User: The target is an archaeal YkgJ family cysteine cluster protein.

Target sequence: MELTEEDIRRIEKLGFKREGFTVTHADGRVTLKNVNGHCIFLDESTGKCTIYPHRPIGCRLYPIIYDEASGDVTVDPECPAAYTVSRKELEKARSKVLKLIKTIEREALARLRIHP

Starting minibinder: SSEELKEAADRILRLVAEGRFEEASREFDRRFRGFLAEVAEERARGGSSVYEELEEALRALERFLEEARRKGREISEESYVEMYRMYRRLTRLL

Predicted complex (target, then binder):
Amino acid sequence: MELTEEDIRRIEKLGFKREGFTVTHADGRVTLKNVNGHCIFLDESTGKCTIYPHRPIGCRLYPIIYDEASGDVTVDPECPAAYTVSRKELEKARSKVLKLIKTIEREALARLRIHP
Amino acid sequence: SSEELKEAADRILRLVAEGRFEEASREFDRRFRGFLAEVAEERARGGSSVYEELEEALRALERFLEEARRKGREISEESYVEMYRMYRRLTRLL
Repeated sequence: MELTEEDIRRIEKLGFKREGFTVTHADGRVTLKNVNGHCIFLDESTGKCTIYPHRPIGCRLYPIIYDEASGDVTVDPECPAAYTVSRKELEKARSKVLKLIKTIEREALARLRIHP
Repeated sequence: SSEELKEAADRILRLVAEGRFEEASREFDRRFRGFLAEVAEERARGGSSVYEELEEALRALERFLEEARRKGREISEESYVEMYRMYRRLTRLL
């Protein structure tokens, strides 16, 4: 899951250290850490997110995602509940997804410039 | 190979971030100029839409590097964002 700096700050306020839940990539993006093939905040015993009220924006919008191949907002075909997303729900989320992608891109570029 | 081209794209991104635009242009010429010519030929022969997307990404990177050599620090944020988007498209398709 790609993170904004706002997402990171929100999770840090819960008492987690940035380096403990993030991976920084060469392209300037920051993502959630995975442990054993799942999100670091997934409780395996319950199947629930341990930070649910404070989830990253991308997690709140899921299964509605940005598809880089088409350059469009779509429903993740890998989600078992994808068929439950109406066209109306998709259109309501479209602007939020596009705003998220722009924020991720601008923050990635900023991180690359900060480290010349 | 596609792995070598991905590494070259990453080098170009780092050079751009460091303001080393001439070096980034030389890396593009060395690694991508021939590939761009091949992609353009495949597109002209009616190849798949992948070749259209590759050509668009490569030409956008080329245009950015030409602009960057002329303008240096005066490059707009919008130009950097467009370059970044095309870099990600390129690495996804390689």

All structures and binding effects discussed here are computed, not measured.

The first candidate combines L13K and R88L. Binder L13, in helix 1, rests against target L112, while R88, in helix 4, forms salt bridges with target E2 and E68 and lies against R29. How does it fare?

Reply: It is strongly disfavored by the calculation, so the starting design remains the reference. No reliable pose emerges. Putting charge beside a leucine and removing it beside two glutamates could both be costly.

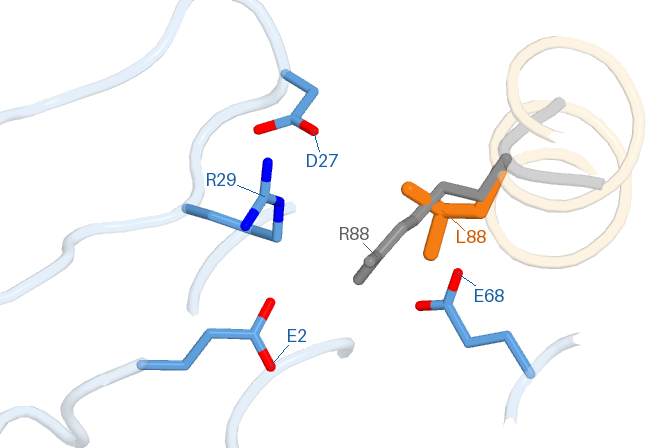
R88L laid onto the starting pose near target E2, D27, R29 and E68, with the old side chain gray, the new one orange and target residues blue. The close-ups each come from a single predicted structure, whose polar contacts are dashed; the description keeps to bonds found in a majority of the models.

User: What about R88N with R92K? Binder R92, a turn further along helix 4, only grazes target E68.

Reply: The predicted effect is negative. K92 settles against target E68 and A69, but N88 hardly reaches the target. The lost salt bridges may be responsible, though neither substitution is tested alone.

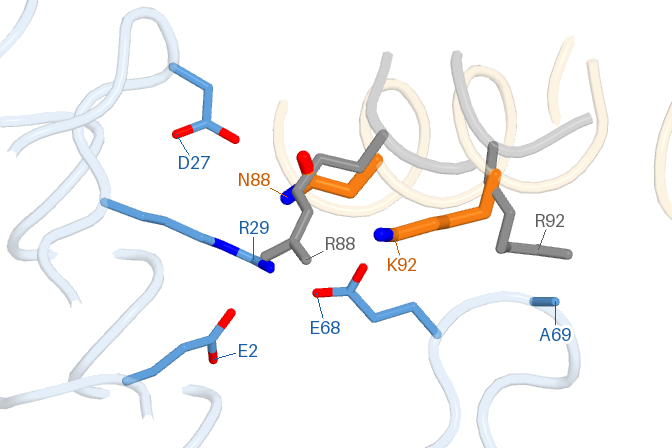
R88N and R92K with target E2, D27, R29, E68 and A69.

User: And E18Q? Binder E18, in helix 1, has no lasting target contact.

Reply: This candidate is predicted to bind far better and becomes the reference. Q18 hydrogen-bonds to the backbone of target L112 and lies against R113, which also gains contact with binder A17 and a salt bridge with E77. An amide can donate a hydrogen bond to a backbone carbonyl, as a carboxylate cannot, which may explain the gain.

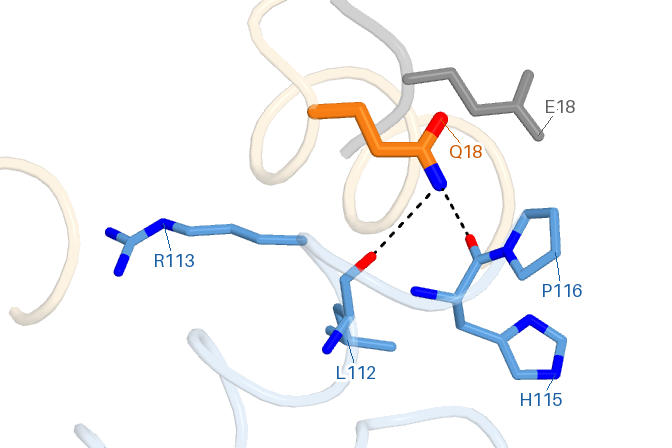
E18Q with target L112, R113, H115 and P116.

User: Binder Y84, in helix 4, hydrogen-bonds to the backbone of target D27 and packs against D27, E105, A108 and L109. What does Y84F do?

Reply: It is inferior by the score. F84 keeps the packing and adds target R29, but cannot make the hydrogen bond, so the hydroxyl probably matters. Binder R88 also trades a salt bridge with target D27 for one with E2.

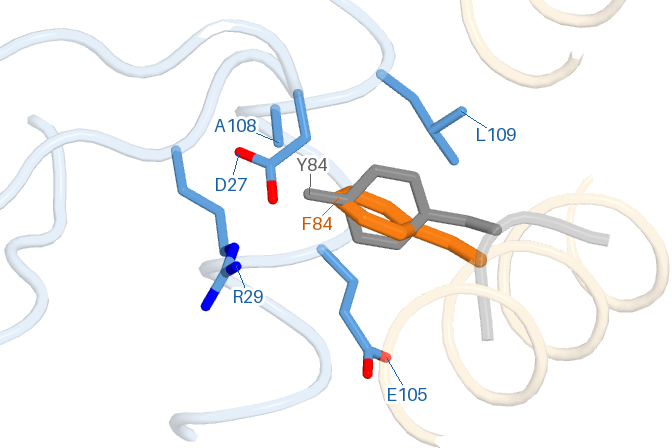
Y84F with target D27, R29, E105, A108 and L109.

User: How about E77P, where helix 4 forms that salt bridge with target R113?

Reply: The calculation disfavors it. P77 makes no steady contact, and binder A17 loses R113 too. The missing charge pair is a likely cause, and proline may also disturb the helix.

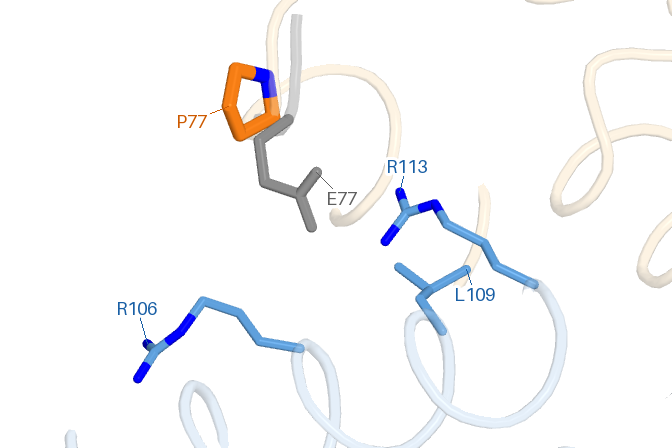
E77P with target R106, L109 and R113.

User: Take A17R, Y84R and Y87L together. Binder A17 sits against target L112 and R113, while Y84 and Y87 both touch target D27.

Reply: Predicted binding is much worse, with no dependable pose. R17 would bring positive charge near target R113, and R84 would replace a well-packed ring, but the blame cannot be divided.

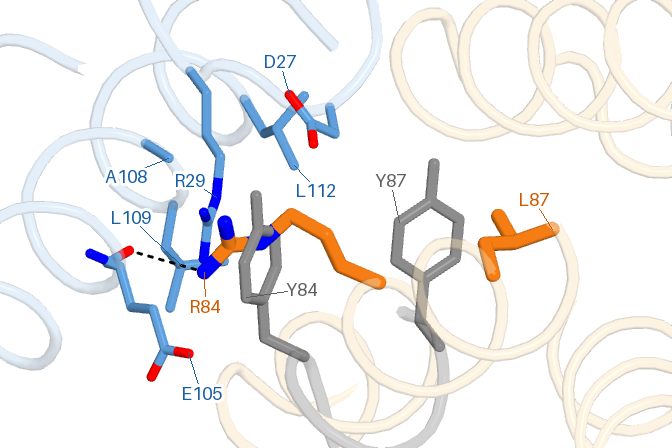
Y84R and Y87L with target D27, R29, E105, A108, L109 and L112.

User: What of E53M with M83F? Binder E53, in helix 3, has no steady contact, and M83, in helix 4, just brushes target L109.

Reply: The pair is favored by the calculation and joins Q18 in the reference. M53 rests on target S70, while F83 makes no lasting contact. Binder Y80 now meets target R113, R88 packs against E68, and R89 hydrogen-bonds to the A69 backbone. Removing an acid near the loop bearing target E68 may help, but neither substitution is isolated.

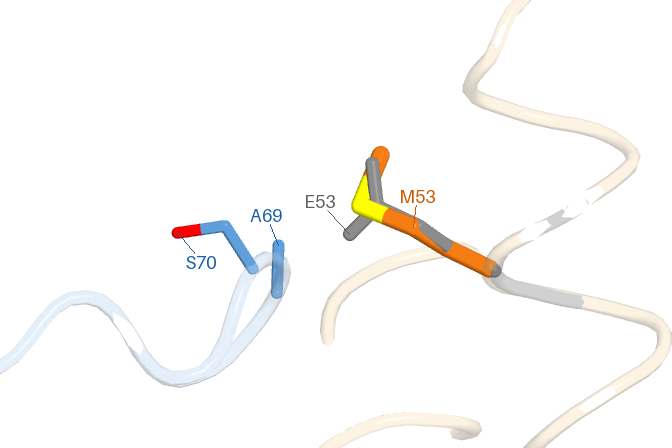
E53M near target A69 and S70, with the old binder laid onto the new pose.

User: And R89H with L93F? Both positions, toward the end of helix 4, lie against target A69, with R89 making that hydrogen bond.

Reply: The predicted effect is negative. Neither new residue holds a contact, and binder R88 stops packing against target E68. The rings may fit this loop poorly.

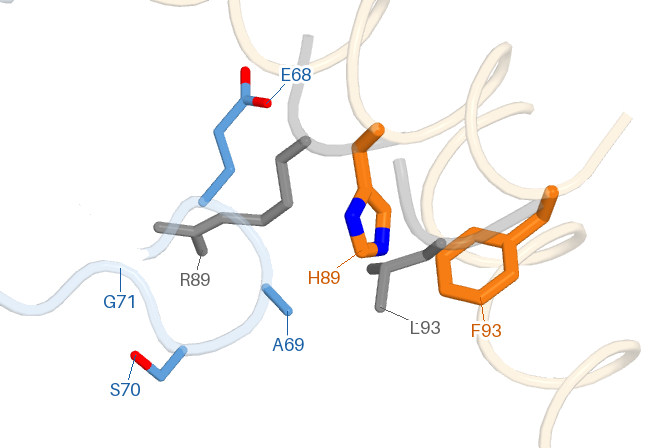
R89H and L93F with target E68, A69, S70 and G71.

User: Suppose Y84F comes with R88Y. Binder Y84 still bonds to the target D27 backbone, and R88 pairs with target D27 and E68.

Reply: That is far inferior by the score, and its pose is uncertain. Y84F alone costs less on an earlier reference, which suggests that losing the arginine's charge adds to the damage.

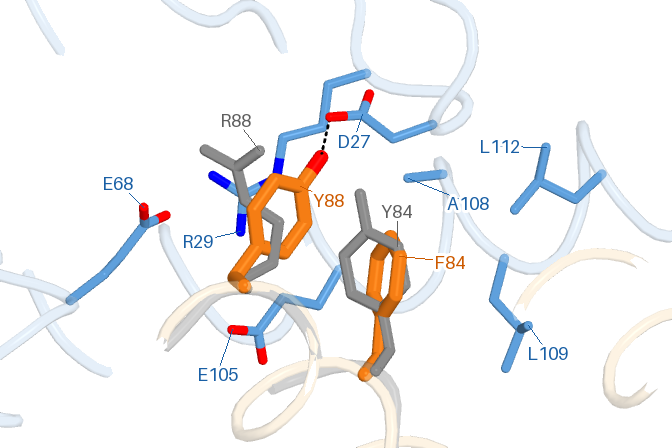
R88Y and Y84F with target D27, R29, E68, E105, A108, L109 and L112.

User: What does R89V do alone, at the binder's contact with target A69?

Reply: It is predicted to bind much worse. V89 scarcely reaches target E68 and A69, and binder R92 leaves A69 for a salt bridge with E68. Valine is short and a poor helix former, so it may hold this end less well against the loop.

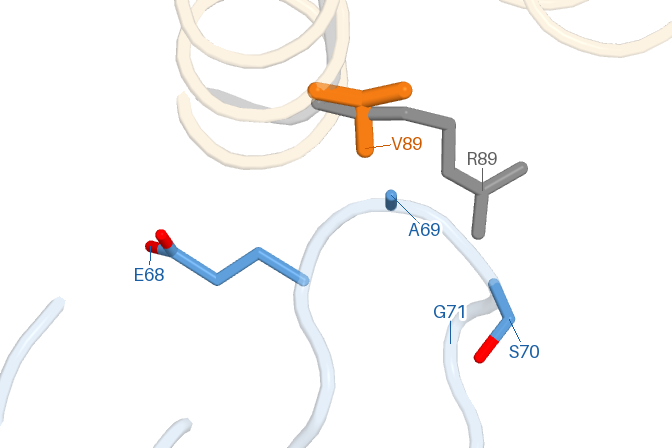
R89V with target E68, A69, S70 and G71.

User: Consider L13K, A17V and R85L. Binder L13 touches target D27 and L112, A17 touches L112, and R85, in helix 4, forms a salt bridge with target E105.

Reply: The calculation strongly disfavors them and gives no trustworthy pose. A lysine beside target L112, crowding from valine or the lost salt bridge could each contribute.

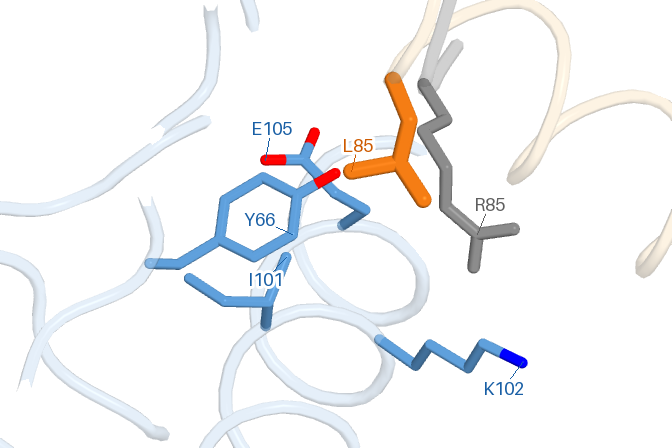
R85L with target Y66, I101, K102 and E105.

User: What about Y84A, at the tyrosine that spans target D27, E105, A108 and L109?

Reply: The predicted effect is large and negative. A84 touches only target E105 and L109, and binder R85 loses its salt bridge with E105. Since phenylalanine costs less, the ring's bulk appears to matter as well as the hydroxyl.

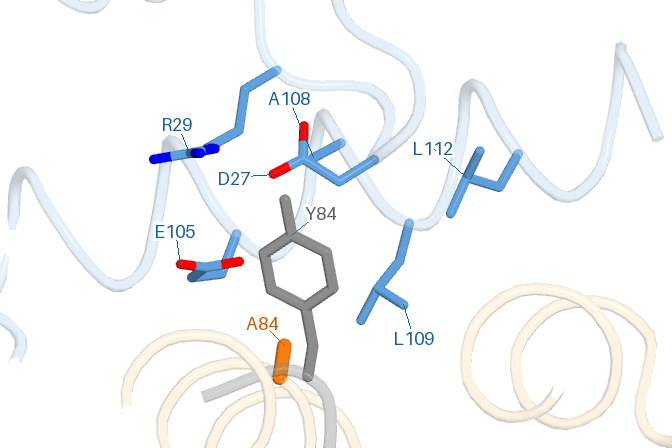
Y84A with target D27, R29, E105, A108, L109 and L112.

User: And L13N, E77Q and Y84F? Binder L13 lies on target D27 and L112, E77 now only skims target R106, and Y84 has its usual contacts.

Reply: This candidate is far inferior by the score and cannot be placed with confidence. Beyond the missing hydroxyl, polar asparagine may be a poor partner for target L112, though its share is unknown.

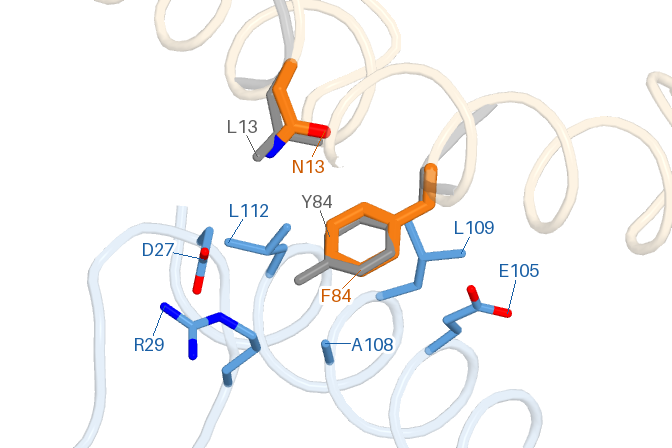
Y84F and L13N laid onto the reference pose, with target D27, R29, E105, A108, L109 and L112.

User: Binder V81, in helix 4, leans on target E105. How does V81A fare?

Reply: It is predicted to bind worse. A81 only grazes target E105 and L109, and nothing else changes notably, so the smaller side chain probably leaves a gap.

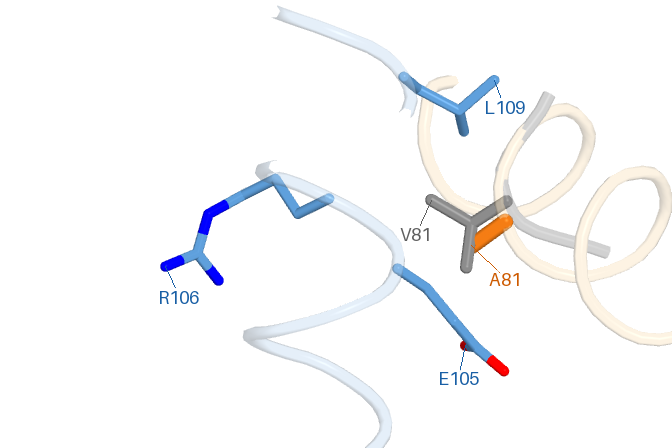
V81A with target E105, R106 and L109.

User: What about Y87P with R88E? Binder Y87 rests on target D27, and R88 pairs with D27 and E68.

Reply: They are heavily disfavored by the calculation, with no reliable pose. Proline could kink helix 4, and glutamate would face acids that repel it.

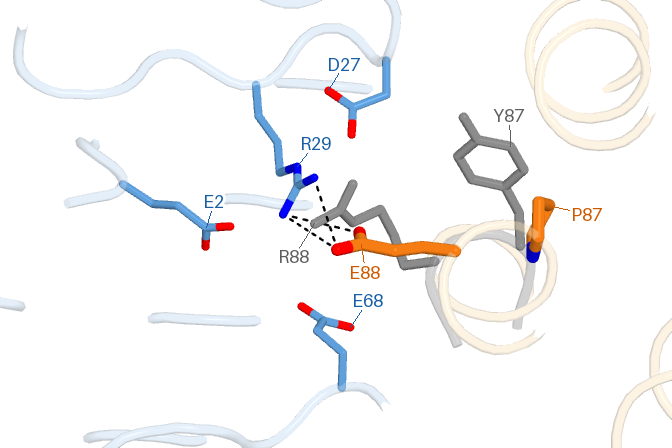
R88E and Y87P with target E2, D27, R29 and E68.

User: Take Q18S, Y80I and R92A. Binder Q18 now lies against target P116, Y80 in helix 4 against R113, and R92 against E68 and A69.

Reply: This candidate is superior by the score and becomes the reference. I80 packs against target L109, A92 keeps both contacts, and S18 hardly touches P116. Binder R14 gains a hydrogen bond to the target A26 backbone, while R89 loses its bond to A69. Isoleucine against leucine is a plausible benefit, but the three share the credit.

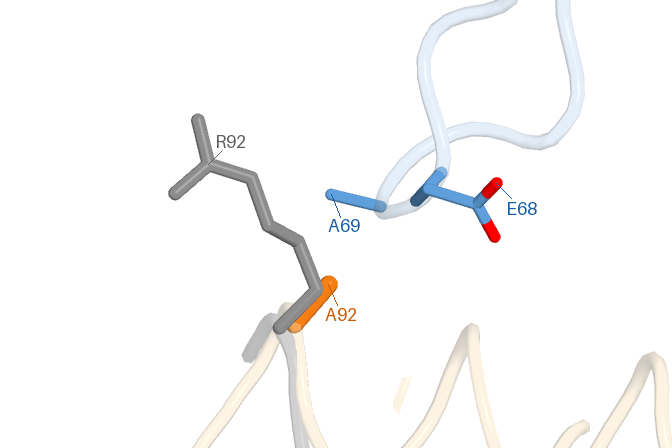
R92A with target E68 and A69.

User: And A17Y, R85Y and Y87Q? Binder A17 brushes target L112 and R113, R85 pairs with E105, and Y87 rests on D27.

Reply: Predicted binding is far worse, and no convincing pose appears. Two new rings may crowd the interface, and the salt bridge with target E105 is no longer possible.

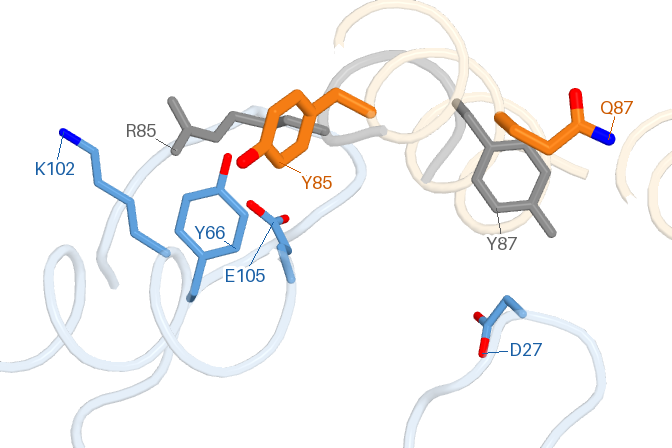
R85Y and Y87Q with target D27, Y66, K102 and E105.

User: What does I80D do, where the binder packs against target L109?

Reply: The predicted effect is negative. D80 still touches L109 and pairs with target R113, but binder E77 switches from R113 to R106, and V81 and Y84 both lose L109. The new charge pair apparently fails to repay the lost hydrophobic packing.

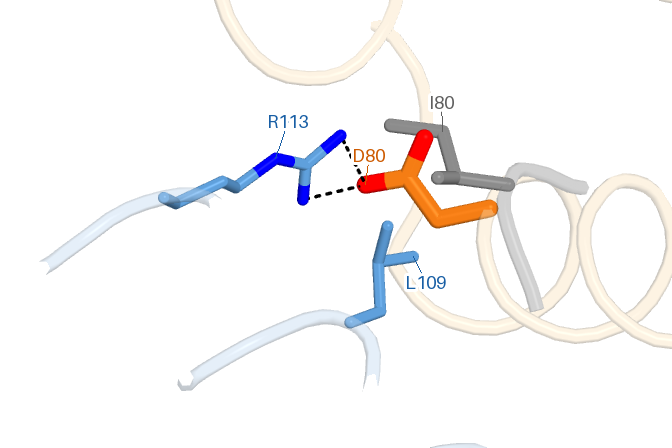
I80D with target L109 and R113.

User: How about M53L, E77N and R89Q? Binder M53 touches target S70, E77 pairs with R113, and R89 lies against A69.

Reply: The calculation disfavors them, so the reference stands. L53 barely reaches the target, N77 makes only a hydrogen bond to R113, and binder R14 loses its bond to target A26. Q89 bonds to the A69 backbone, but that seemingly cannot offset the losses.

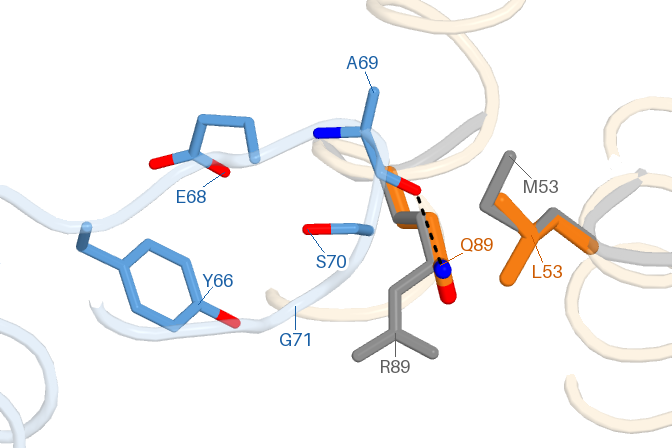
R89Q and M53L with target Y66, E68, A69, S70 and G71.

User: Which design is best overall, and what does this target want?

Reply: The best carries E18S (by way of Q18), E53M, Y80I, M83F and R92A. It is predicted to bind far better than the start, with a confidently modelled interface.

Final sequence: SSEELKEAADRILRLVASGRFEEASREFDRRFRGFLAEVAEERARGGSSVYEMLEEALRALERFLEEARRKGREISEESIVEFYRMYRRLTALL

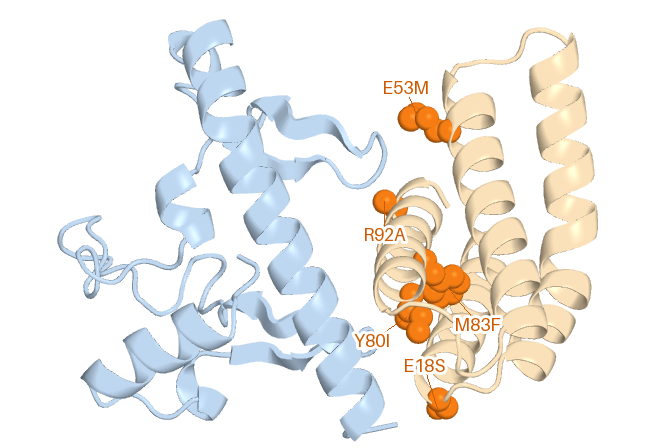
The final complex, with the target pale blue, the binder pale orange and the side chains that differ from the start as orange spheres.

The predictions favor an interface carried by binder helix 4. Position 84 wants tyrosine, with its ring against target E105, A108 and L109 and its hydroxyl at the D27 backbone. Hydrophobic I80 and V81 suit target L109, and E77 complements R113. Arginine is favored at 89, beside target A69. It also appears to suit 85, facing target E105, and 88, facing E2 and E68, although those two are only changed alongside other positions.

At the edges, the predictions favor a neutral polar residue over glutamate at binder position 18. Evidence from combined substitutions also supports leucine at 13 against target L112, a small residue at 17, methionine at 53 against S70, and Y87 against D27.

They argue against shrinking 81 or 84, an acid at 80, valine at 89 and proline in helix 4. More tentatively, avoid polar residues at 13 and loss of positive charge at 85 or 88.